# Side-chain replacements in a minibinder against a bacterial PhnB-like domain-containing protein

Target sequence: MTIQTTTHLNFRGDARQALEFYQSVFGGHTVINTYADFGMPADVPGSDKVVFGLVAAENGFRVMGYDIPGETEGAIAGGGSTRRENGVTITDQALFVSLGSDTLEELRGYWDALAVDAVIVEPLAASAWSTGFGMLTDRFGVTWSISVTA

Starting minibinder, 72 residues: GLPPEVREILREAFLEEGPDLSPYIRRDLLTEIVDTFGLDTEAEMDEFRRIFLEVQEEVREERRAARGEHHQ

Co-folded model of the target and the binder:
């Protein structure tokens, strides 16, 4: 018996764009379904939003996501911020998504794509104690902690 | 196809909550089924969507017939 965990991301109207973005970064396929695809009348506000979607790639990347009902561009729920000060992470976010790879080259590819329009919390760099570490909050509000694993 | 339990779960939900589920109930119901039966592929999702809409319409017709509204 093997336990499997999958990140489920909650979005405020932009889940389609976010999932398409993650598929463009990590590869694989995406399945996106709207509330209307599952029988919500087209004239109900939000019927074109994502009720359930996923990205799944053979490299092991997998996330699910949806649009929170009733949320609009101006109604952002559950905000938070993360910053680094003198090597210390300061955050009020409940979680980060952690990415590990055994090569910096592969990790840099993902980083460069995720970093477009992102807030850079800690630039991806090697140091005397680490082959590579970086942290960013992407343009959809997901905070990534990215490191080369030994 | 999908397991027949999928139709049974959907039917019970539609009968209890009505066929026009709120967005919150719709999302929770879909997530429960996707997780319970491990639906993961585009083909599985297409089949699930088809079954969902079929059961939804079946319940709508049954409720209209029970209320005598099938001729509106």
């Amino acid at each position: 018996m093997t336990i499997q965990t999958t990140t489920h991301l909650n979005f405020r109207g932009d889940a389609r764009q976010a999932l398409e973005f993650y598929q463009s970064v990590f590869g694989g396929h995406t399945v996106i379904n709207t509330y209307a695809d599952f029988g919500m009348p087209a004239d109900v506000p939000g019927s074109d939003k994502v009720v359930f979607g996923l990205v799944a790639a053979e490299n092991g990347f997998r996330v699910m996501g949806y649009d929170i009902p009733g949320e609009t561009e101006g109604a952002i729920a559950g905000g938070g911020s993360t910053r680094r000060e003198n090597g210390v992470t300061i955050t009020d976010q409940a979680l980060f998504v952690s990415l590990g790879s055994d090569t910096l080259e592969e990790l840099r590819g993902y980083w460069d794509a995720l970093a477009v329009d992102a807030v850079i919390v800690e630039p991806l760099a090697a140091s005397a104690w680490s082959t590579g570490f970086g942290m960013l909050t992407d343009r959809f509000g997901v905070t990534w902690s990215i490191s080369v694993t030994a | 196809g999908l397991p027949p339990e999928v139709r049974e779960i959907l039917r019970e939900a539609f009968l209890e909550e009505g066929p026009d589920l709120s967005p919150y109930i719709r999302r929770d119901l879909l997530t429960e089924i996707v997780d319970t039966f491990g639906l993961d592929t585009e083909a599985e999702m297409d089949e699930f969507r088809r079954i969902f809409l079929e059961v939804q319409e079946e319940v709508r017709e049954e409720r209209r017939a029970a209320r005598g509204e099938h001729h509106q």

The site on the target combines a strand surface (including His8, Val31, Val51, Phe52, Arg62, Met64 and Tyr66) with helical Asp37 and the loop residues Phe38, Met40 and Pro69. The binder meets it with helix 2, helix 3 and the loop between them. Nothing here is measured: all structures and effects on binding are computed.

Every replacement is in the binder, and each variant is compared with the parent sequence, the best design up to that point.

## The helices facing target Phe38 and Val51

Predicted binding strength for the arginine 27 to tyrosine variant, in helix 2, is lower than for the starting sequence. Both side chains hydrogen-bond to target His8 and lie against target Val51 and Tyr66, so the contacts do not explain the loss.

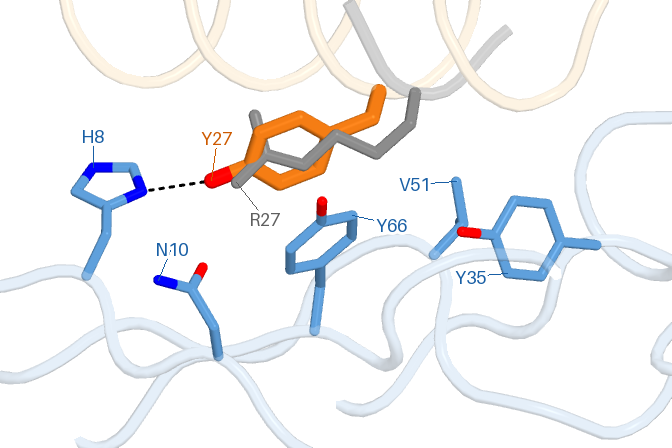
Arginine 27 (gray) to tyrosine (orange), with target His8, Val51 and Tyr66 in blue. Dashes in these pictures mark polar contacts in a single prediction; a bond that most other predictions lack is treated as absent in the text.

With valine 34 to threonine, leucine 53 to phenylalanine and arginine 60 to proline, predicted recognition of the target is poorer. The variant cannot be placed reliably. In the parent, Val34 of helix 2 meets target Phe52, while the helix 3 positions make little or no contact. Added polarity, added bulk or a helix-breaking proline could each contribute.

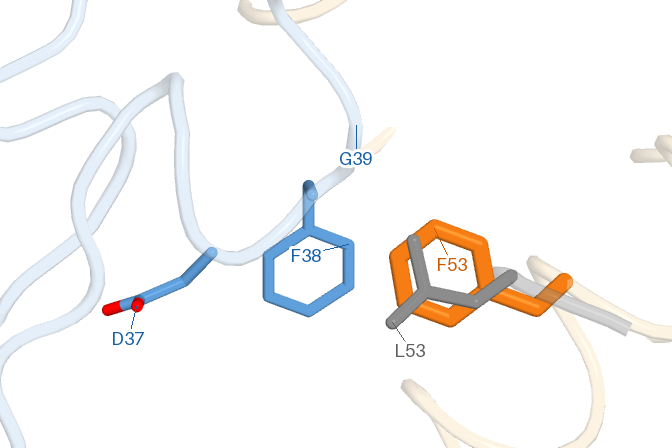
Leucine 53 to phenylalanine, with target Asp37, Phe38 and Gly39.

In the variant combining leucine 30 to alanine, arginine 49 to methionine and phenylalanine 52 to leucine, the modelled interaction is weakened, and its geometry is uncertain. The original residues all rest against target Phe38, Leu30 from helix 2 and the others from helix 3, so the replacements may leave that ring less enclosed.

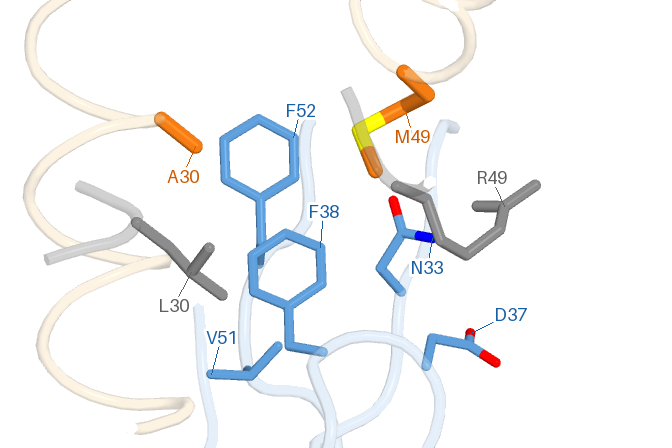
Leucine 30 to alanine and arginine 49 to methionine, with target Asn33, Phe38 and Val51.

According to the structural model, arginine 27 to histidine increases binding. The hydrogen bond to target His8 gives way to one with the backbone of target Val51, and contact with target Tyr66 remains. The compact ring may fit here better than arginine or tyrosine. His27 is carried forward.

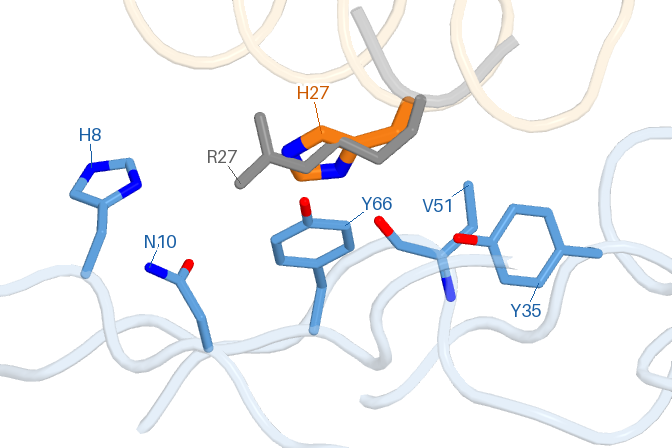
Arginine 27 to histidine, with target His8, Val51 and Tyr66.

## Polar positions around the contact face

Computed binding strength for the aspartate 35 to leucine variant seems level with the parent sequence. This helix 2 aspartate only grazes target His8 and Met64. Leucine settles against that methionine, but binder Leu30 and Met45 lose target Phe52, possibly offsetting the gain. Asp35 stays.

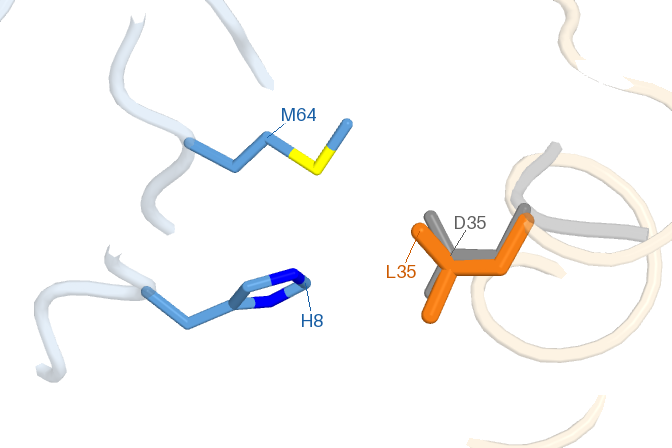
Aspartate 35 to leucine, with target His8 and Met64.

In the arginine 49 to glutamate variant, predicted recognition is poorer than in the parent sequence. Glutamate still contacts target Asp37 and Phe38, but loses the hydrogen bond to target Asn33 and brings a negative charge close to the aspartate. Repulsion is a likely cause.

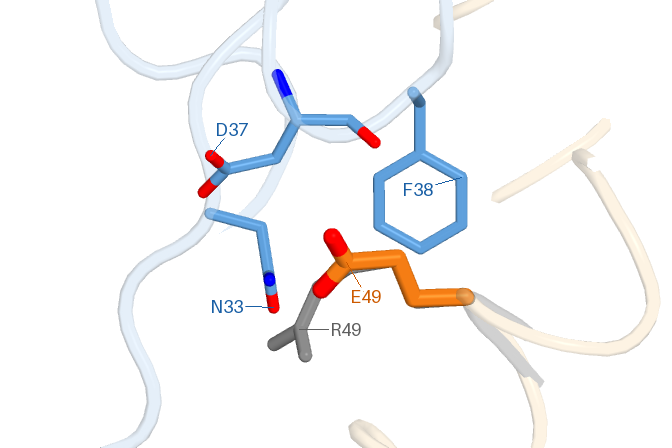
Arginine 49 to glutamate, with target Asn33, Asp37 and Phe38.

With histidine 27 to isoleucine, aspartate 40 to arginine and glutamate 42 to leucine, the modelled interaction is greatly weakened. No dependable complex emerges. In the parent, loop residue Asp40 forms a salt bridge with target Arg62, which arginine might repel. Isoleucine lacks histidine's hydrogen-bonding ring, and Glu42 of helix 3 had only marginal contact. The effects cannot be separated.

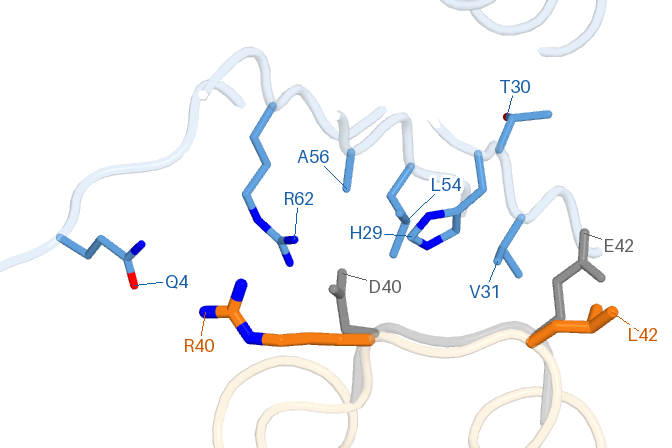
Aspartate 40 to arginine and glutamate 42 to leucine, laid onto the parent's pose, with target Thr30, Val31 and Arg62.

## The hydrophobic center and its margins

According to the model, leucine 30 to isoleucine increases binding. Both residues contact target Phe38, Val51 and Phe52, which suggests that the gain lies in shape, as isoleucine branches closer to the backbone. Elsewhere, binder Arg26 gains packing against target Phe38, while binder Arg49 loses its hydrogen bond to target Asn33, which therefore appears dispensable. Ile30 joins His27 in the parent sequence.

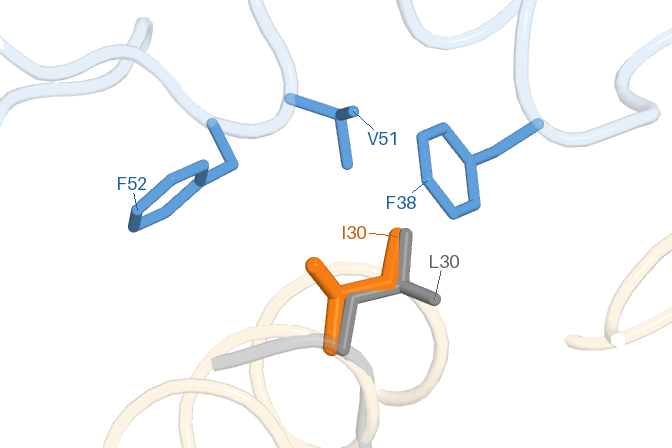
Leucine 30 to isoleucine, with target Phe38, Val51 and Phe52.

For leucine 39 to lysine, glutamine 56 to phenylalanine and arginine 60 to glutamate together, predicted binding strength is far lower. Loop residue Leu39 skims target Leu54 and Arg62, and the helix 3 pair skims target Gly39. None of the new residues holds a lasting contact, and binder Arg26 loses its packing against target Phe38. These small changes do not readily explain so large a loss.

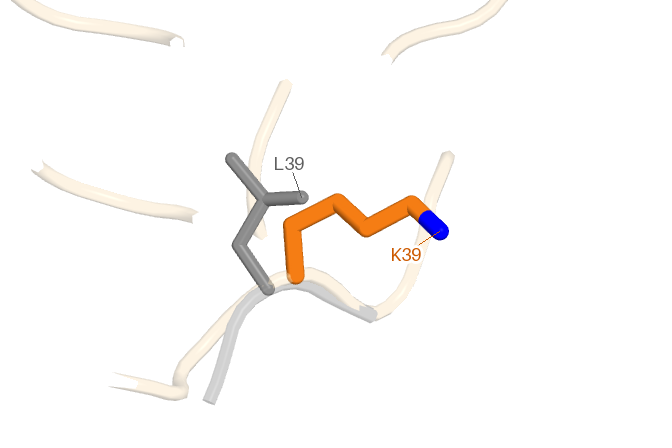
Leucine 39 to lysine, with no target residue near enough to be drawn.

When aspartate 35 to leucine is made in the Ile30 parent, computed recognition is about equal to that of the parent. Leucine again reaches target Met64, now without shifts elsewhere, so this contact alone seems to add little. It is not retained.

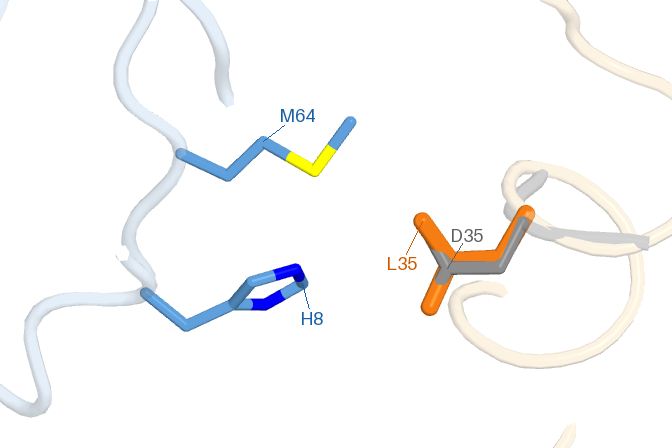
Aspartate 35 to leucine, beside target His8 and Met64.

## The connecting loop and helix 2

With aspartate 28 to serine, isoleucine 30 to valine and aspartate 40 to glutamate, the modelled interaction is preserved. Position 28 has no persistent contact either way. Valine keeps target Phe38 and Phe52 but loses target Val51, while the longer glutamate keeps the salt bridge and reaches target Leu54 and Ala56. Losses and gains may cancel, and the parent is unchanged.

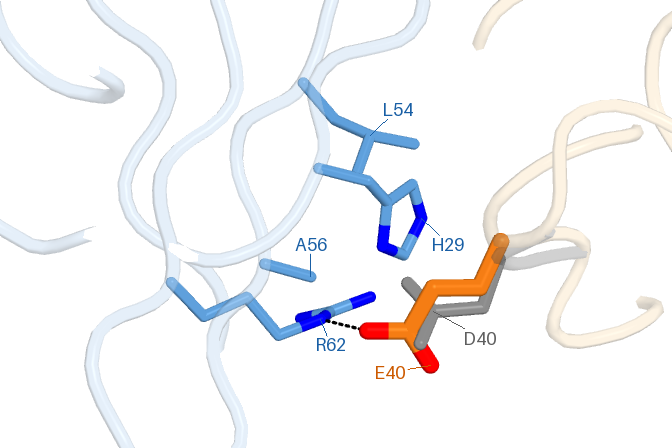
Aspartate 40 to glutamate, with target His29, Leu54, Ala56 and Arg62.

In the model, aspartate 40 to serine leaves binding essentially unaffected. The salt bridge with target Arg62 disappears, while the binder's backbone still hydrogen-bonds to target His29. The charge pair thus seems to contribute little. Asp40 stays.

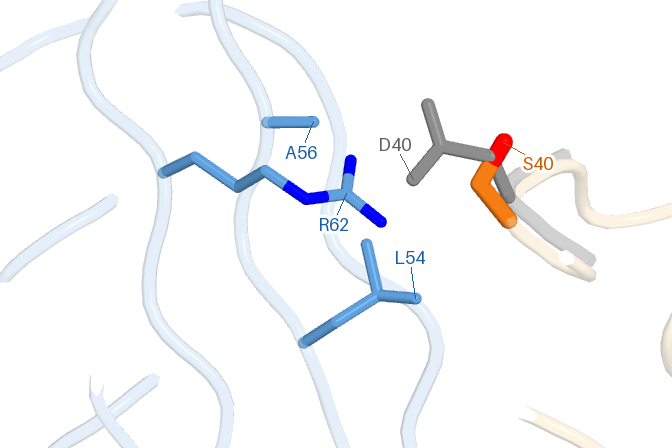
Aspartate 40 to serine, with target Leu54, Ala56 and Arg62.

Predicted binding strength for the valine 34 to alanine variant seems level with the parent sequence. Alanine still touches target Phe52, so a methyl group appears sufficient here. The parent keeps Val34.

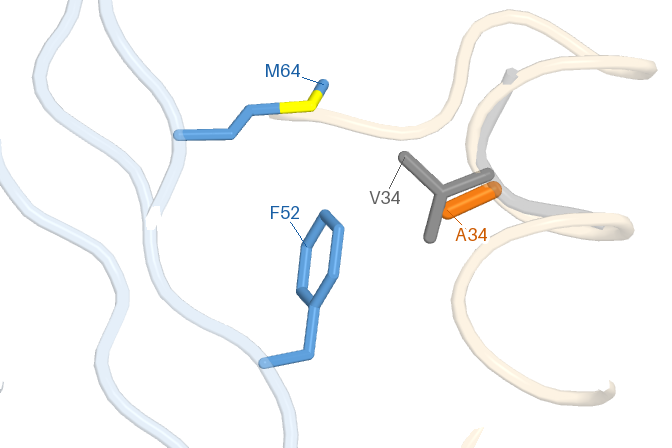
Valine 34 to alanine, with target Phe52 and Met64.

With histidine 27 to arginine, isoleucine 30 to leucine and aspartate 40 to threonine, predicted recognition is far poorer. Arg27 keeps the hydrogen bond to the backbone of target Val51, but Leu30 misses target Phe52, and Thr40 lies against target Arg62 with neither the salt bridge nor the bond to target His29. Undoing both retained replacements probably explains much of the loss, though threonine may add to it.

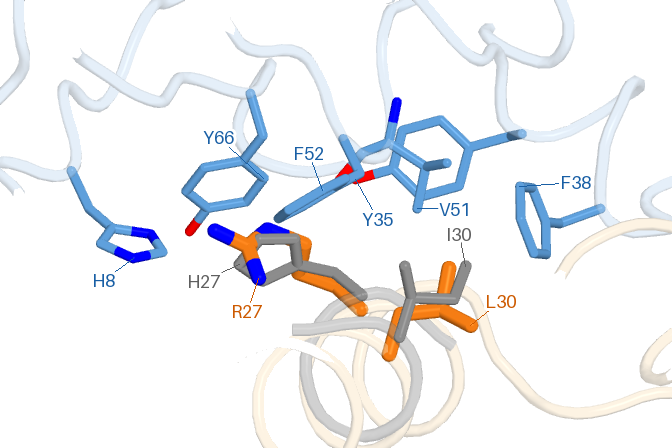
Histidine 27 to arginine and isoleucine 30 to leucine, with target Phe38, Val51, Phe52 and Tyr66.

## Packing around the target's phenylalanines

In the valine 34 to leucine variant, the modelled interaction is weakened. Leucine maintains contact with target Phe52, but binder Ile30, a helical turn away, loses it. Since alanine is tolerated, crowding by the larger side chain is a plausible cause.

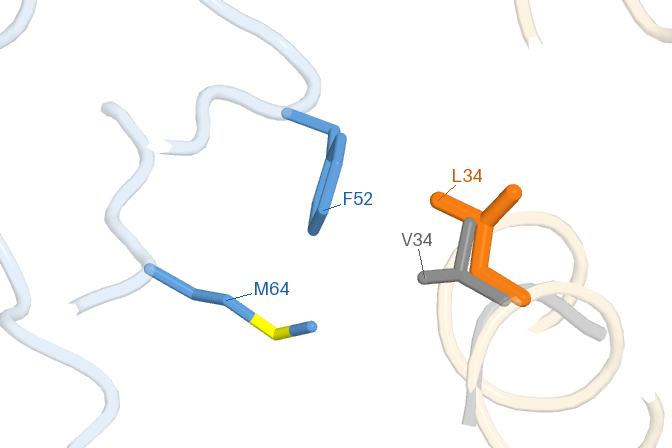
Valine 34 to leucine, with target Phe52 and Met64.

According to the model, binder phenylalanine 52 to leucine decreases binding. Leucine still meets target Phe38, but binder Arg26 and Leu53 no longer pack against it, and a new hydrogen bond from binder Gln56 to the backbone of target Gly39 does not compensate. The broad aromatic side chain may hold this cluster together.

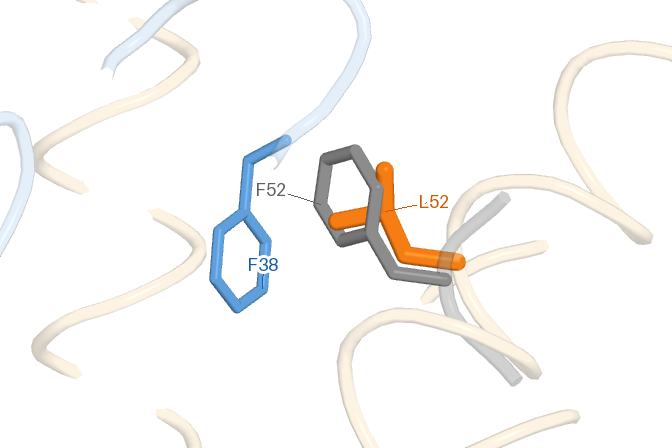
Binder phenylalanine 52 to leucine, with target Phe38.

Computed binding strength for the isoleucine 30 to methionine variant is far lower than for the parent sequence. Methionine also contacts target Phe38, Val51 and Phe52. Binder Arg49 regains its bond to target Asn33, while binder Arg26 loses packing against target Phe38. A flexible, unbranched chain probably fits this hydrophobic patch less snugly.

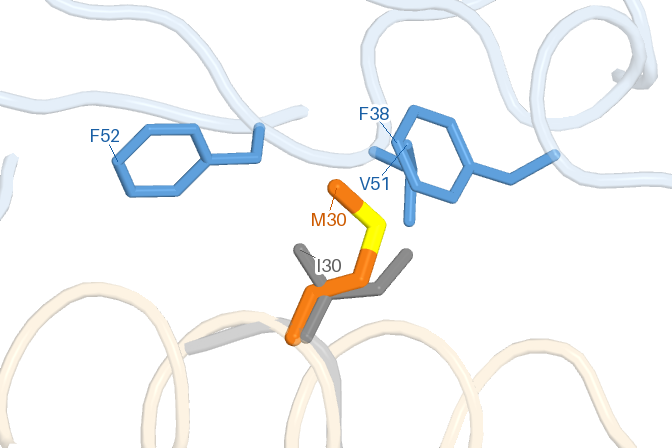
Isoleucine 30 to methionine, with target Phe38, Val51 and Phe52.

## The ends of the helices

With tyrosine 24 to arginine, aspartate 35 to valine and glutamate 42 to asparagine, predicted recognition is improved. Early in helix 2, Arg24 stays against target Pro69 but lacks tyrosine's hydrogen bond to its backbone. Val35 rests on target Met64. Asn42 hydrogen-bonds to the backbone of target Thr30 and lies against target Val31, which glutamate only brushed. Closer contacts may explain the gain, but no replacement can be credited alone. All three are carried forward.

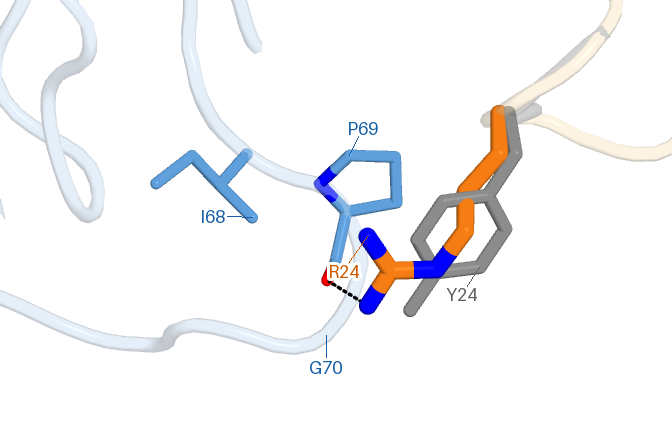
Tyrosine 24 to arginine, with target Ile68, Pro69 and Gly70.

## The whole interface

The best design carries Arg24, His27, Ile30, Val35 and Asn42. It is predicted to bind far better than the starting sequence, with a confidently modelled interface.

Final sequence: GLPPEVREILREAFLEEGPDLSPRIRHDLITEIVVTFGLDTNAEMDEFRRIFLEVQEEVREERRAARGEHHQ

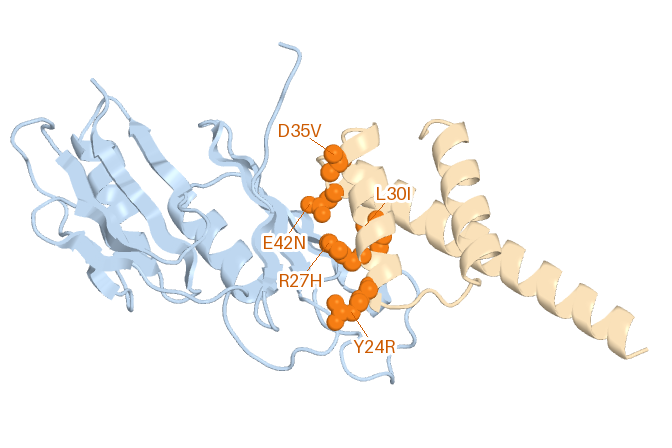
The final complex, with the target pale blue, the binder pale orange and side chains that differ from the start as orange spheres.

The predictions favor a binder that encloses target Phe38 and covers target Val51 and Phe52. On helix 2, they prefer histidine at 27 to arginine or tyrosine, isoleucine at 30 to leucine or methionine, and a small residue, valine or alanine, at 34. On helix 3, they favor an aromatic ring at 52 and arginine over glutamate at 49.

Binder position 40 tolerates serine, and glutamate in combination, so its salt bridge appears optional. Arg24, Val35 and Asn42 are favored as a set. The predictions argue against negative charge beside target Asp37, extra bulk at 34 and a flexible chain at 30. They also advise caution at lightly contacting positions such as 39, 56 and 60, where joint replacement carries a large computed cost.